# Nanobody mutations against a gene transfer agent family protein from Oceaniovalibus sp. ACAM 378

Target sequence, possibly one domain of the protein: MANALKGEVAVTVAGKVWILLMDFNAMCAFEEETKLKVTEFMDQMENGGDLSAIHIRAFIWCMLLERQPDATKKDAGRVLSEDPDALTRALGAAFPDAEADTEEAPGEAKAAQG

Starting nanobody, numbered sequentially like the target: QVKLEESGGGSVQTGGSLRLTCAASGRVFILDAIGWFRQAPGKEREFVSGISRLTGKTGYADSVKGRFTISRDNAKNTVDLQMNSLKPEDTAIYYCAAKGVLRRGRSAEGYAYWGQGTQVTVSS

Predicted starting complex, target first:
């Protein structure tokens, strides 16, 4: 079961639940696997850069490792195929202050809980 | 890459209606907000409306609240802007724009992906 308070996101593939977590360890695993700086990869994703399918799959794979340490890159590919939005949900869960432009909040007292 | 294509622009009389559609293609799963900006001649682009692909939450500029409705169809990867009770001051080029979850605010600078724009003209 995913713990949303920790930023975990669940995806079901063929009856099995996979838990994604974008945390510092996932970022380190991505850098070890790809030899890319994770901050540059995320910046390219947000600014319209040309992203490699291999690196996108690696990003998902690294998010699986905390709860599924035996997850394979093929597992990551299946998760992405089944629920492509899972990547963006996991990023949103890790960086929760990013929603303001779709809702106008009077007083601006919304809890920008990071 | 992500590609955005607008359709549905045109000319109407004051009080008329138009429906704009933005079709997103490519790696759409990296996007959160898709919305509309508009630019009248000699003016800066301004936010009109936006919707989250992930949550369905919507936002509207004060000048269009109650007259415009934004909606999404995630199966088709489209976002529609229904524009009712149109006024001459709504005349502009309307741009579909999109951004991921890490950018905040309604500023055009936060949007990384843009369509080519579609003209909306509202005559007296």
């Amino acid at each position: 079961m995913a713990n949303a308070l920790k930023g975990e996101v669940a995806v079901t593939v063929a009856g099995k639940v996979w838990i994604l977590l974008m945390d510092f360890n996932a970022m380190c695993a991505f850098e070890e696997e790809t030899k890319l700086k994770v901050t540059e990869f995320m910046d390219q994703m947000e600014n319209g850069g040309d992203l490699s399918a291999i690196h996108i799959r690696a990003f998902i794979w690294c998010m699986l490792l905390e709860r599924q340490p035996d997850a394979t890159k093929k597992d990551a590919g299946r998760v992405l195929s089944e629920d492509p939005d899972a990547l963006t949900r996991a990023l949103g869960a890790a960086f929760p202050d990013a929603e303001a432009d779709t809702e106008e909040a009077p007083g601006e007292a919304k809890a920008a809980q990071g | 890459q992500v590609k955005l294509e607008e359709s549905g622009g045109g000319s109407v009389q004051t009080g008329g209606s138009l429906r704009l559609t933005c079709a997103a293609s490519g790696r759409v799963f990296i996007l959160d907000a898709i919305g509309w900006f508009r630019q009248a001649p000699g003016k800066e682009r301004e936010f009109v409306s936006g919707i989250s692909r992930l949550t369905g939450k919507t936002g509207y500029a004060d000048s269009v609240k109650g007259r415009f409705t934004i909606s999404r169809d995630n199966a088709k990867n489209t976002v529609d802007l229904q524009m009712n009770s149109l006024k001459p001051e709504d005349t502009a080029i309307y741009y579909c724009a999109a951004k991921g979850v890490l950018r905040r605010g309604r500023s055009a600078e936060g949007y990384a992906y843009w369509g080519q724009g579609t003209q909306v003209t509202v005559s007296s």

All structures and binding effects described here were computed, and none were measured.

## F29Y/G100L

In CDR1 of the nanobody, F29 packed against target I56, L80 and P84, and its backbone hydrogen-bonded to target T88. G100, in CDR3, only grazed target E46. Mutating both gave a far poorer predicted binder than the starting design, with no reliable pose. A hydroxyl may have been unwelcome in that nonpolar patch, or leucine too bulky in place of glycine, but the two effects could not be separated.

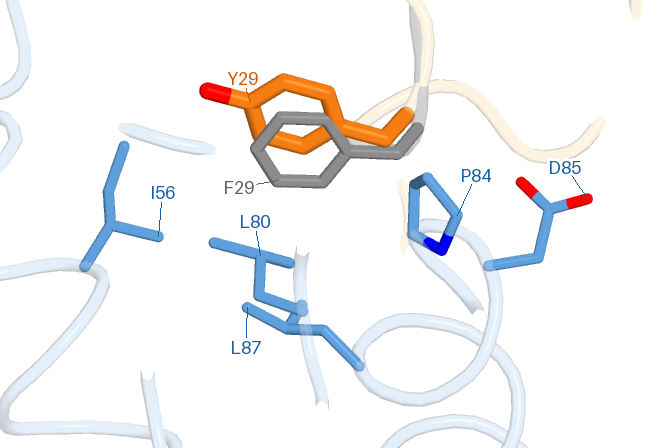
F29Y overlaid on the earlier pose, with the old side chain gray, the new one orange, and target I56, L80, P84, D85 and L87 blue. These views use one predicted model apiece and draw its polar contacts as dashes; some don't hold up in repeat predictions, and the text doesn't count them.

## D32G

The nanobody's D32, in CDR1, made only marginal contact with target T88. Replacing it with glycine was expected to reduce affinity. The variant could not be placed with confidence, and so faint a contact hardly explained the loss. Aspartate may have helped to hold the loop in shape.

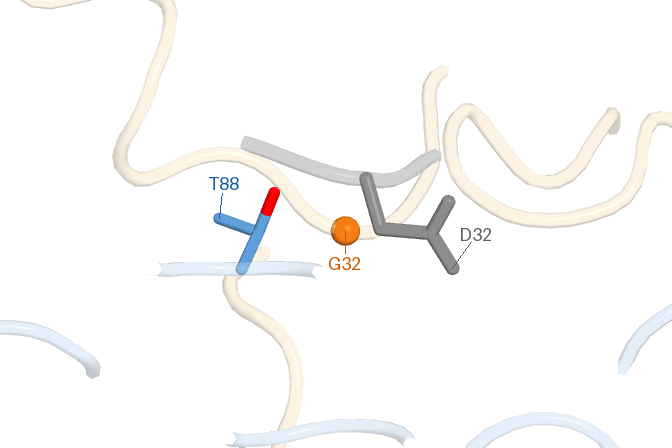
D32G beside target T88.

## G105H

G105 in CDR3 brushed against target D101. Histidine here was computed to be unfavorable, and no dependable pose emerged. Glycine permits backbone angles that other residues find costly, so the loop may have needed that freedom.

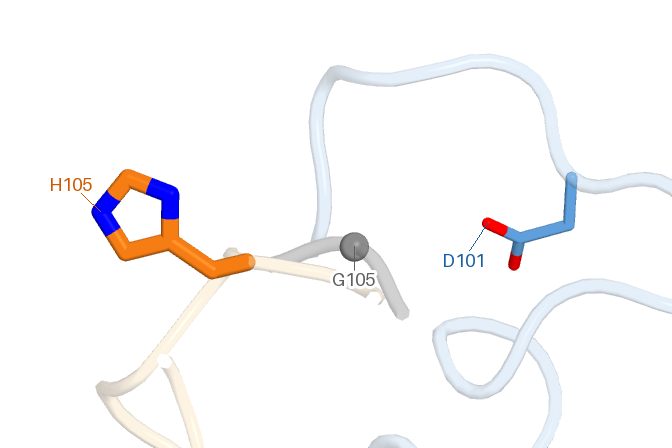
G105H beside target D101.

## L31S/L102Y

L31 in CDR1 had little contact beyond a touch on target T88. L102 in CDR3 lay against target E46 and F95, with a backbone hydrogen bond to E46. The double mutation was predicted to be strongly deleterious, leaving the binding mode uncertain. Tyrosine might have fitted leucine's site badly, or serine might have removed nonpolar support from CDR1.

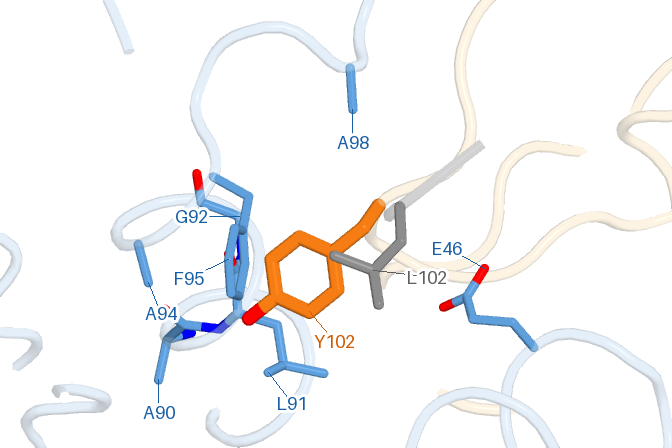
L102Y superimposed on the earlier pose, among target residues including E46, L91, G92 and F95.

## R103T

The CDR3 residue R103 formed a hydrogen bond with target N47. Its mutation to threonine was predicted to be neutral, so the starting design remained the current lead. T103 bonded to target E46 instead, through both its backbone and its side chain. One polar interaction seemed to have been traded for others of similar worth.

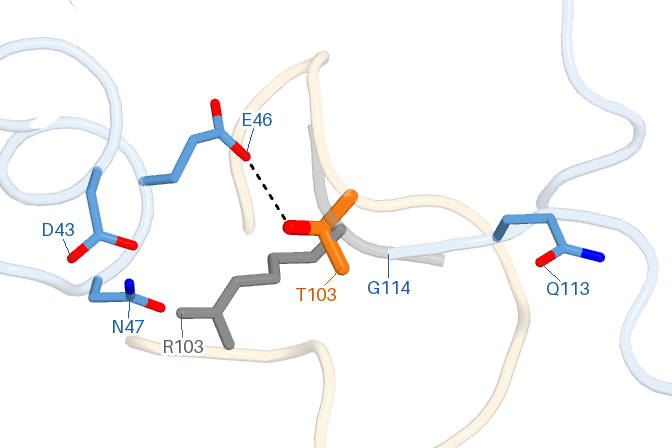
R103T near target D43, E46 and N47.

## S52R

S52 in CDR2 barely reached target T102. With arginine there, the nanobody was a better predicted binder, and this variant became the current lead.

R52 formed a salt bridge with target D97, and nanobody F29 gained packing against target L87. Meanwhile, nanobody G59 lost its backbone bond to target T102, V101 lost its packing on target T88, and R104 lost its bond to the backbone of target D97. A long, positive side chain reaching into this acidic stretch probably outweighed those losses.

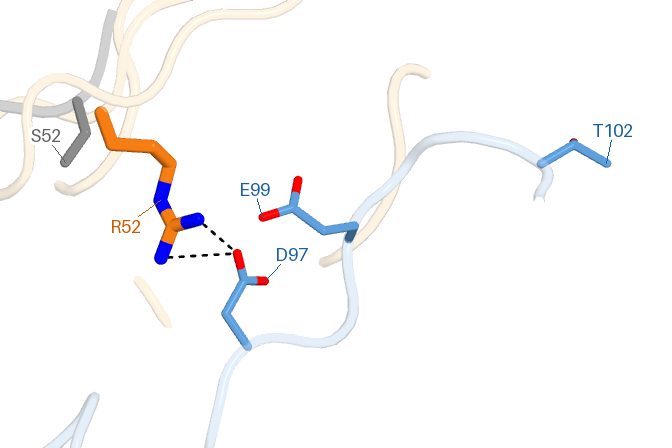
S52R with target D97, E99 and T102.

## L54F

In the current lead, L54 of CDR2 rested on the helical target residues D85 and T88. Phenylalanine was expected to reduce affinity sharply, and the model gave no trustworthy pose. Since both side chains are hydrophobic, shape was the likely issue: a rigid ring may not settle against this helix as leucine did.

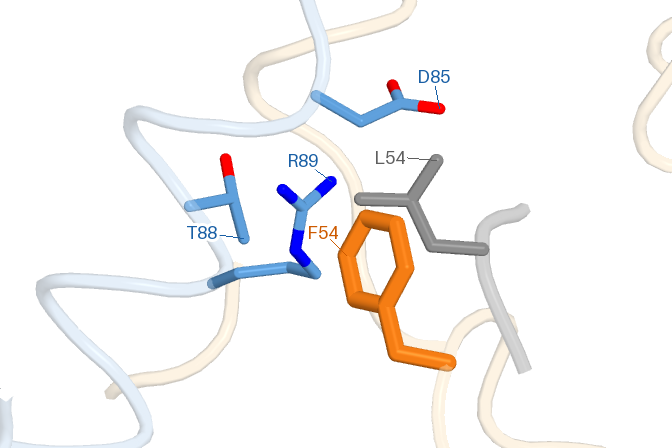
L54F alongside target D85, T88 and R89.

## F29L

Nanobody F29 now covered target I56, L80, P84 and L87, while keeping its backbone bond to target T88. Leucine alone was computed to be highly unfavorable, with no convincing placement on the target. It preserved the nonpolar character but probably could not fill the space occupied by the ring. Together with the earlier variant containing F29Y, this suggested a close fit for phenylalanine.

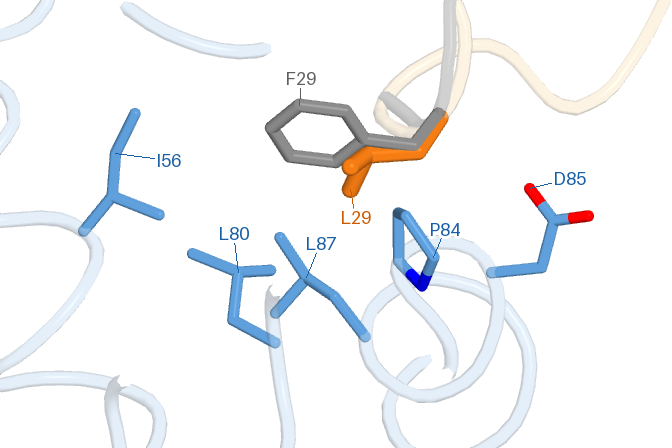
F29L laid onto the earlier pose, facing target I56, L80, P84, D85 and L87.

## L54T/G100D

L54 in CDR2 packed against target D85 and T88, and the backbone of G100 in CDR3 now hydrogen-bonded to target E46. Changing both produced a much poorer predicted binder whose pose was unresolved. Threonine may have been too short to keep the packing, while aspartate would have brought negative charge near target E46. Either could have been responsible, and as with G100L, the loss of glycine itself might have mattered.

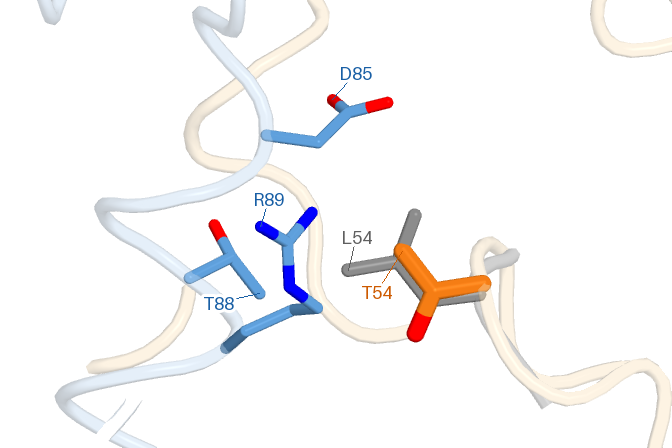
L54T mapped onto the earlier pose, next to target D85, T88 and R89.

## V101T/G105S

Within CDR3, V101 packed against target L91, while G105 only skimmed target A100. This pair of mutations was predicted to be deleterious.

T101 still packed on target L91 and added a backbone bond to target E46, S105 made no lasting contact, and the nanobody's Q1 gained a hydrogen bond to target D50. The extra bonds did not account for a decline. Possible causes were a hydroxyl placed against a nonpolar surface or, as with G105H, a less flexible loop.

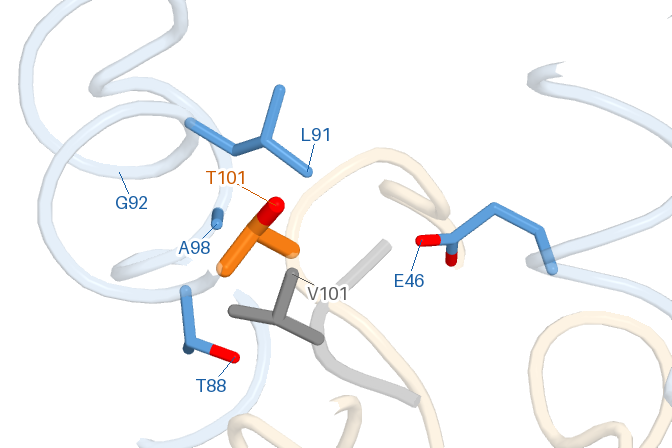
V101T surrounded by target E46, T88, L91, G92 and A98.

## I30L

I30 in CDR1 sat against target M45. Its isomer leucine was expected to enhance affinity, and I30L joined S52R in the current lead.

L30 touched both M45 and L51 of the target. The pose shifted, and nanobody Y113 lost its hydrogen bond to the backbone of target M45. Moving the branch one carbon farther from the backbone apparently let the side chain cover more of this hydrophobic surface.

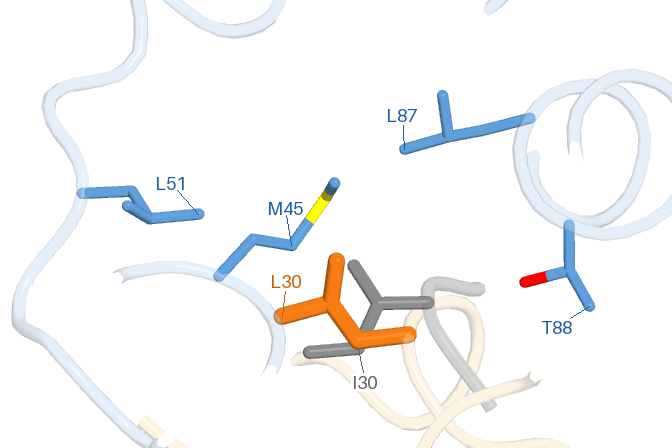
I30L with target M45, L51, L87 and T88.

## K57R

K57 in CDR2 made only glancing contact with target E103 and P106. Arginine left predicted affinity essentially unchanged and was not adopted at this point.

In a shifted pose, R57 packed against target E104 and E108 and formed a salt bridge with E104, while nanobody R104 gained a bond to the backbone of target P96. These target residues lie in loops, where mobility and exposure to water may have made new contacts worth little.

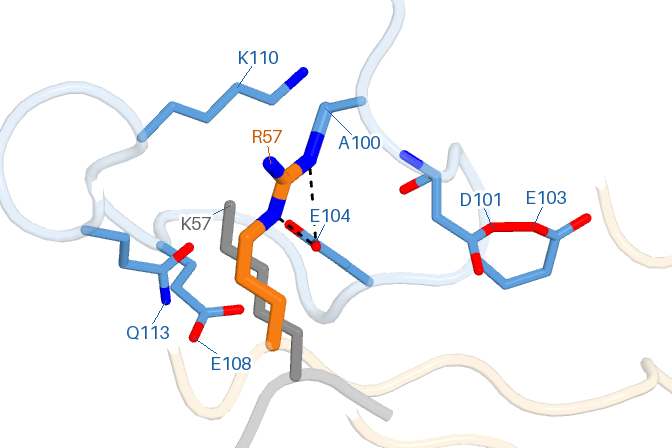
K57R near target residues including E103, E104 and E108.

## T58Q

The neighboring CDR2 residue, T58, scarcely touched target E103. Glutamine was predicted to be neutral, and the current lead stayed as it was. The pose moved, but Q58 only brushed target T102, E103 and A109, which suggested a position at the margin of the interface.

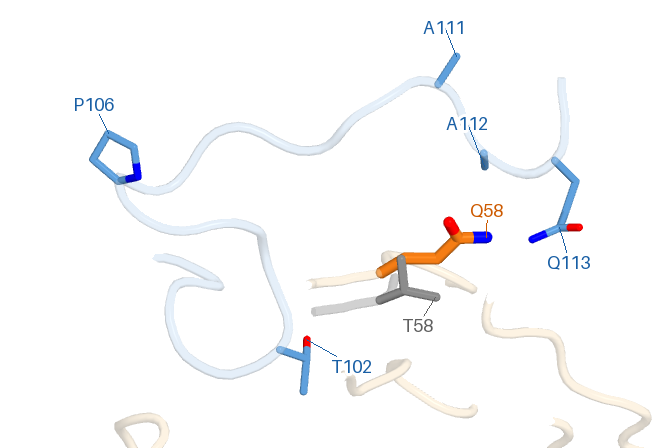
T58Q with target T102, P106, A111, A112 and Q113.

## D32L

Nanobody D32 still had just a faint contact with target T88. Putting leucine there gave a poorer predicted binder.

L32 grazed target T88 and D101 in an altered pose. Nanobody K99 and R106 gained packing on target D101, and V101 gained a backbone bond to target E46, while R103 lost its packing on E46. These changes offered no clear explanation. With both glycine and leucine faring worse, a role for aspartate within the nanobody looked plausible.

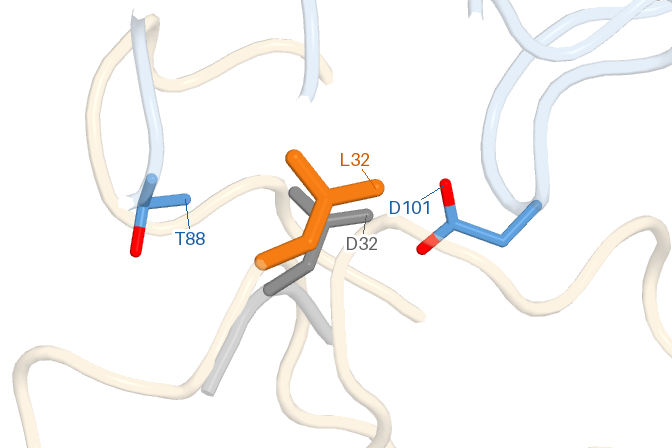
D32L near target T88 and D101.

## K57R/R106E

K57 in CDR2 lightly touched target E103 and P106. R106 in CDR3 formed a salt bridge with target E104 and hydrogen-bonded to its backbone. The combination was computed to be favorable, and both mutations entered the current lead.

The pose shifted, R57 bonded to the backbone of target A100, and E106 ended up close to the like charge of target E104. Because K57R alone had been neutral on the same background, the gain seemed to require R106E, either by itself or in partnership. The contacts did not explain it, since a salt bridge had given way to an apparent repulsion.

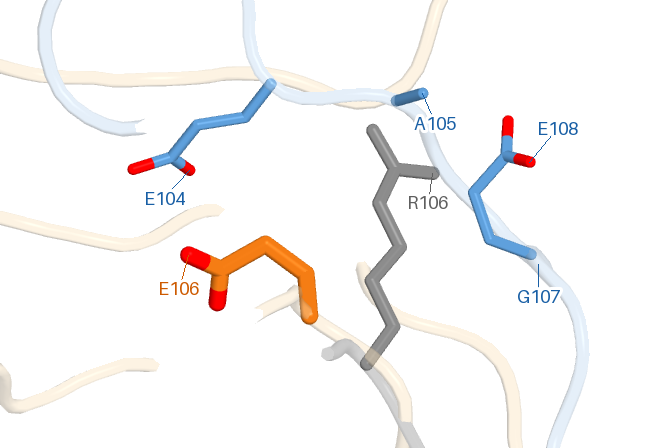
R106E beside target E104, A105, G107 and E108.

## D32N

D32 of CDR1, still only just in reach of target T88, was changed to its uncharged counterpart, asparagine. This was expected to reduce affinity.

N32 had no persistent contact with the target, the pose moved, and nanobody V101 lost its packing on target G92. Asparagine is nearly the same size as aspartate, so the carboxylate itself probably mattered, perhaps by organizing the nanobody's loops. That reading also fitted the glycine and leucine results.

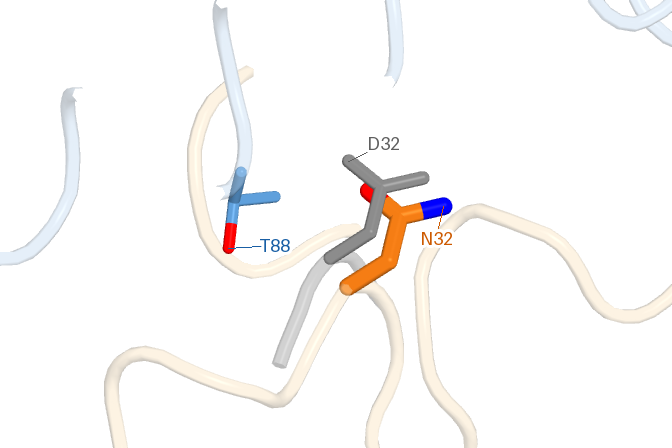
D32N beside target T88.

## L31V/G110Q

L31 in CDR1 was barely in contact with target T88, and G110 in CDR3 had no stable contact with the target. Mutating the two together was predicted to be beneficial, and the variant became the current lead.

V31 touched target T88 just as lightly, and Q110 made no steady contact either, so the interface gave no explanation. An effect on loop conformation was possible, but neither mutation was tested alone.

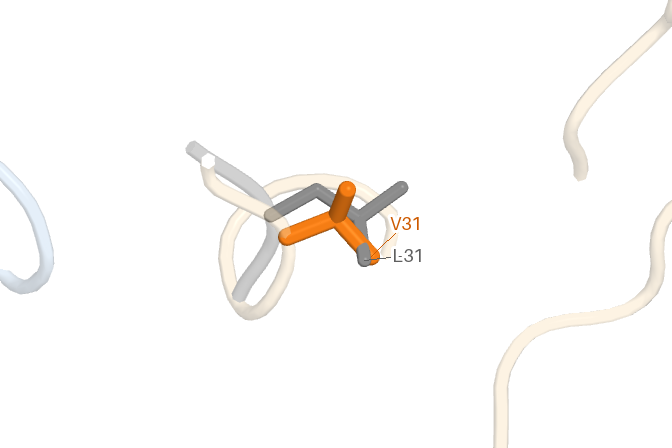
L31V, with no target residue close enough to be drawn.

## L102K

L102 in CDR3 now nestled against target M42, E46 and F95, with its backbone bonded to E46. Lysine made the nanobody a far poorer predicted binder, and no pose could be assigned with confidence. Although target E46 offered an opposite charge, the methionine and phenylalanine probably made this site better suited to a compact nonpolar side chain. That would also fit the earlier variant containing L102Y.

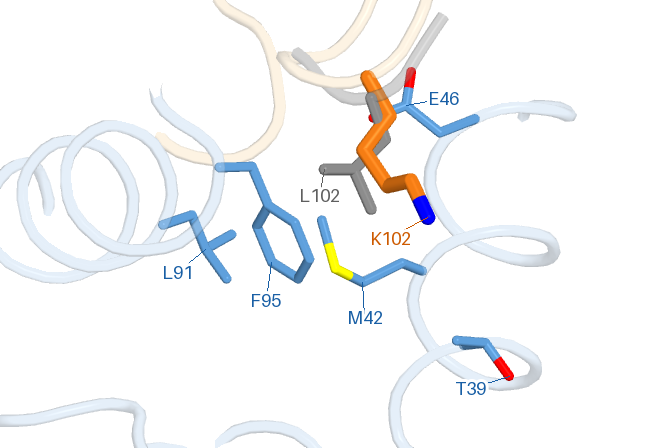
L102K among target T39, M42, E46, L91 and F95.

## What the predictions favor for this target

The best design overall carried I30L/L31V/S52R/K57R/R106E/G110Q. It was a far better predicted binder than the starting nanobody, with a confidently modelled interface.

Final sequence: QVKLEESGGGSVQTGGSLRLTCAASGRVFLVDAIGWFRQAPGKEREFVSGIRRLTGRTGYADSVKGRFTISRDNAKNTVDLQMNSLKPEDTAIYYCAAKGVLRRGESAEQYAYWGQGTQVTVSS

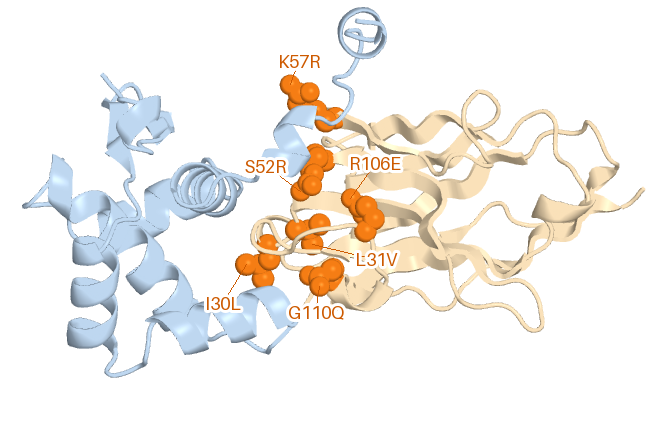
The whole final complex, with the target pale blue, the nanobody pale orange and side chains that differ from the start shown as orange spheres.

Above all, the predictions favor nonpolar side chains of the appropriate shape. That means phenylalanine at nanobody position 29 against target I56, L80 and P84, and leucine at 30 against target M45 and L51. It also means leucine at 54 on target D85 and T88, and leucine at 102 between target M42, E46 and F95. Nanobody V101 adds packing on target T88, L91 and G92.

Around this core, they favor arginine at nanobody position 52, paired with target D97. Nanobody R104 and R53 form salt bridges with target D97 and D85, respectively, though neither was mutated. Positions 57, 58 and 103 tolerated the polar alternatives tried. Charge pairing was not a universal guide, as the favored design gave up the salt bridge from nanobody R106 to target E104.

The predictions argue against a smaller side chain at nanobody position 29, an aromatic ring at 54 or a positive charge at 102. They also favor keeping D32 and G105 despite their slight contact with the target. Keeping G100 is prudent too, although it was only changed alongside other mutations.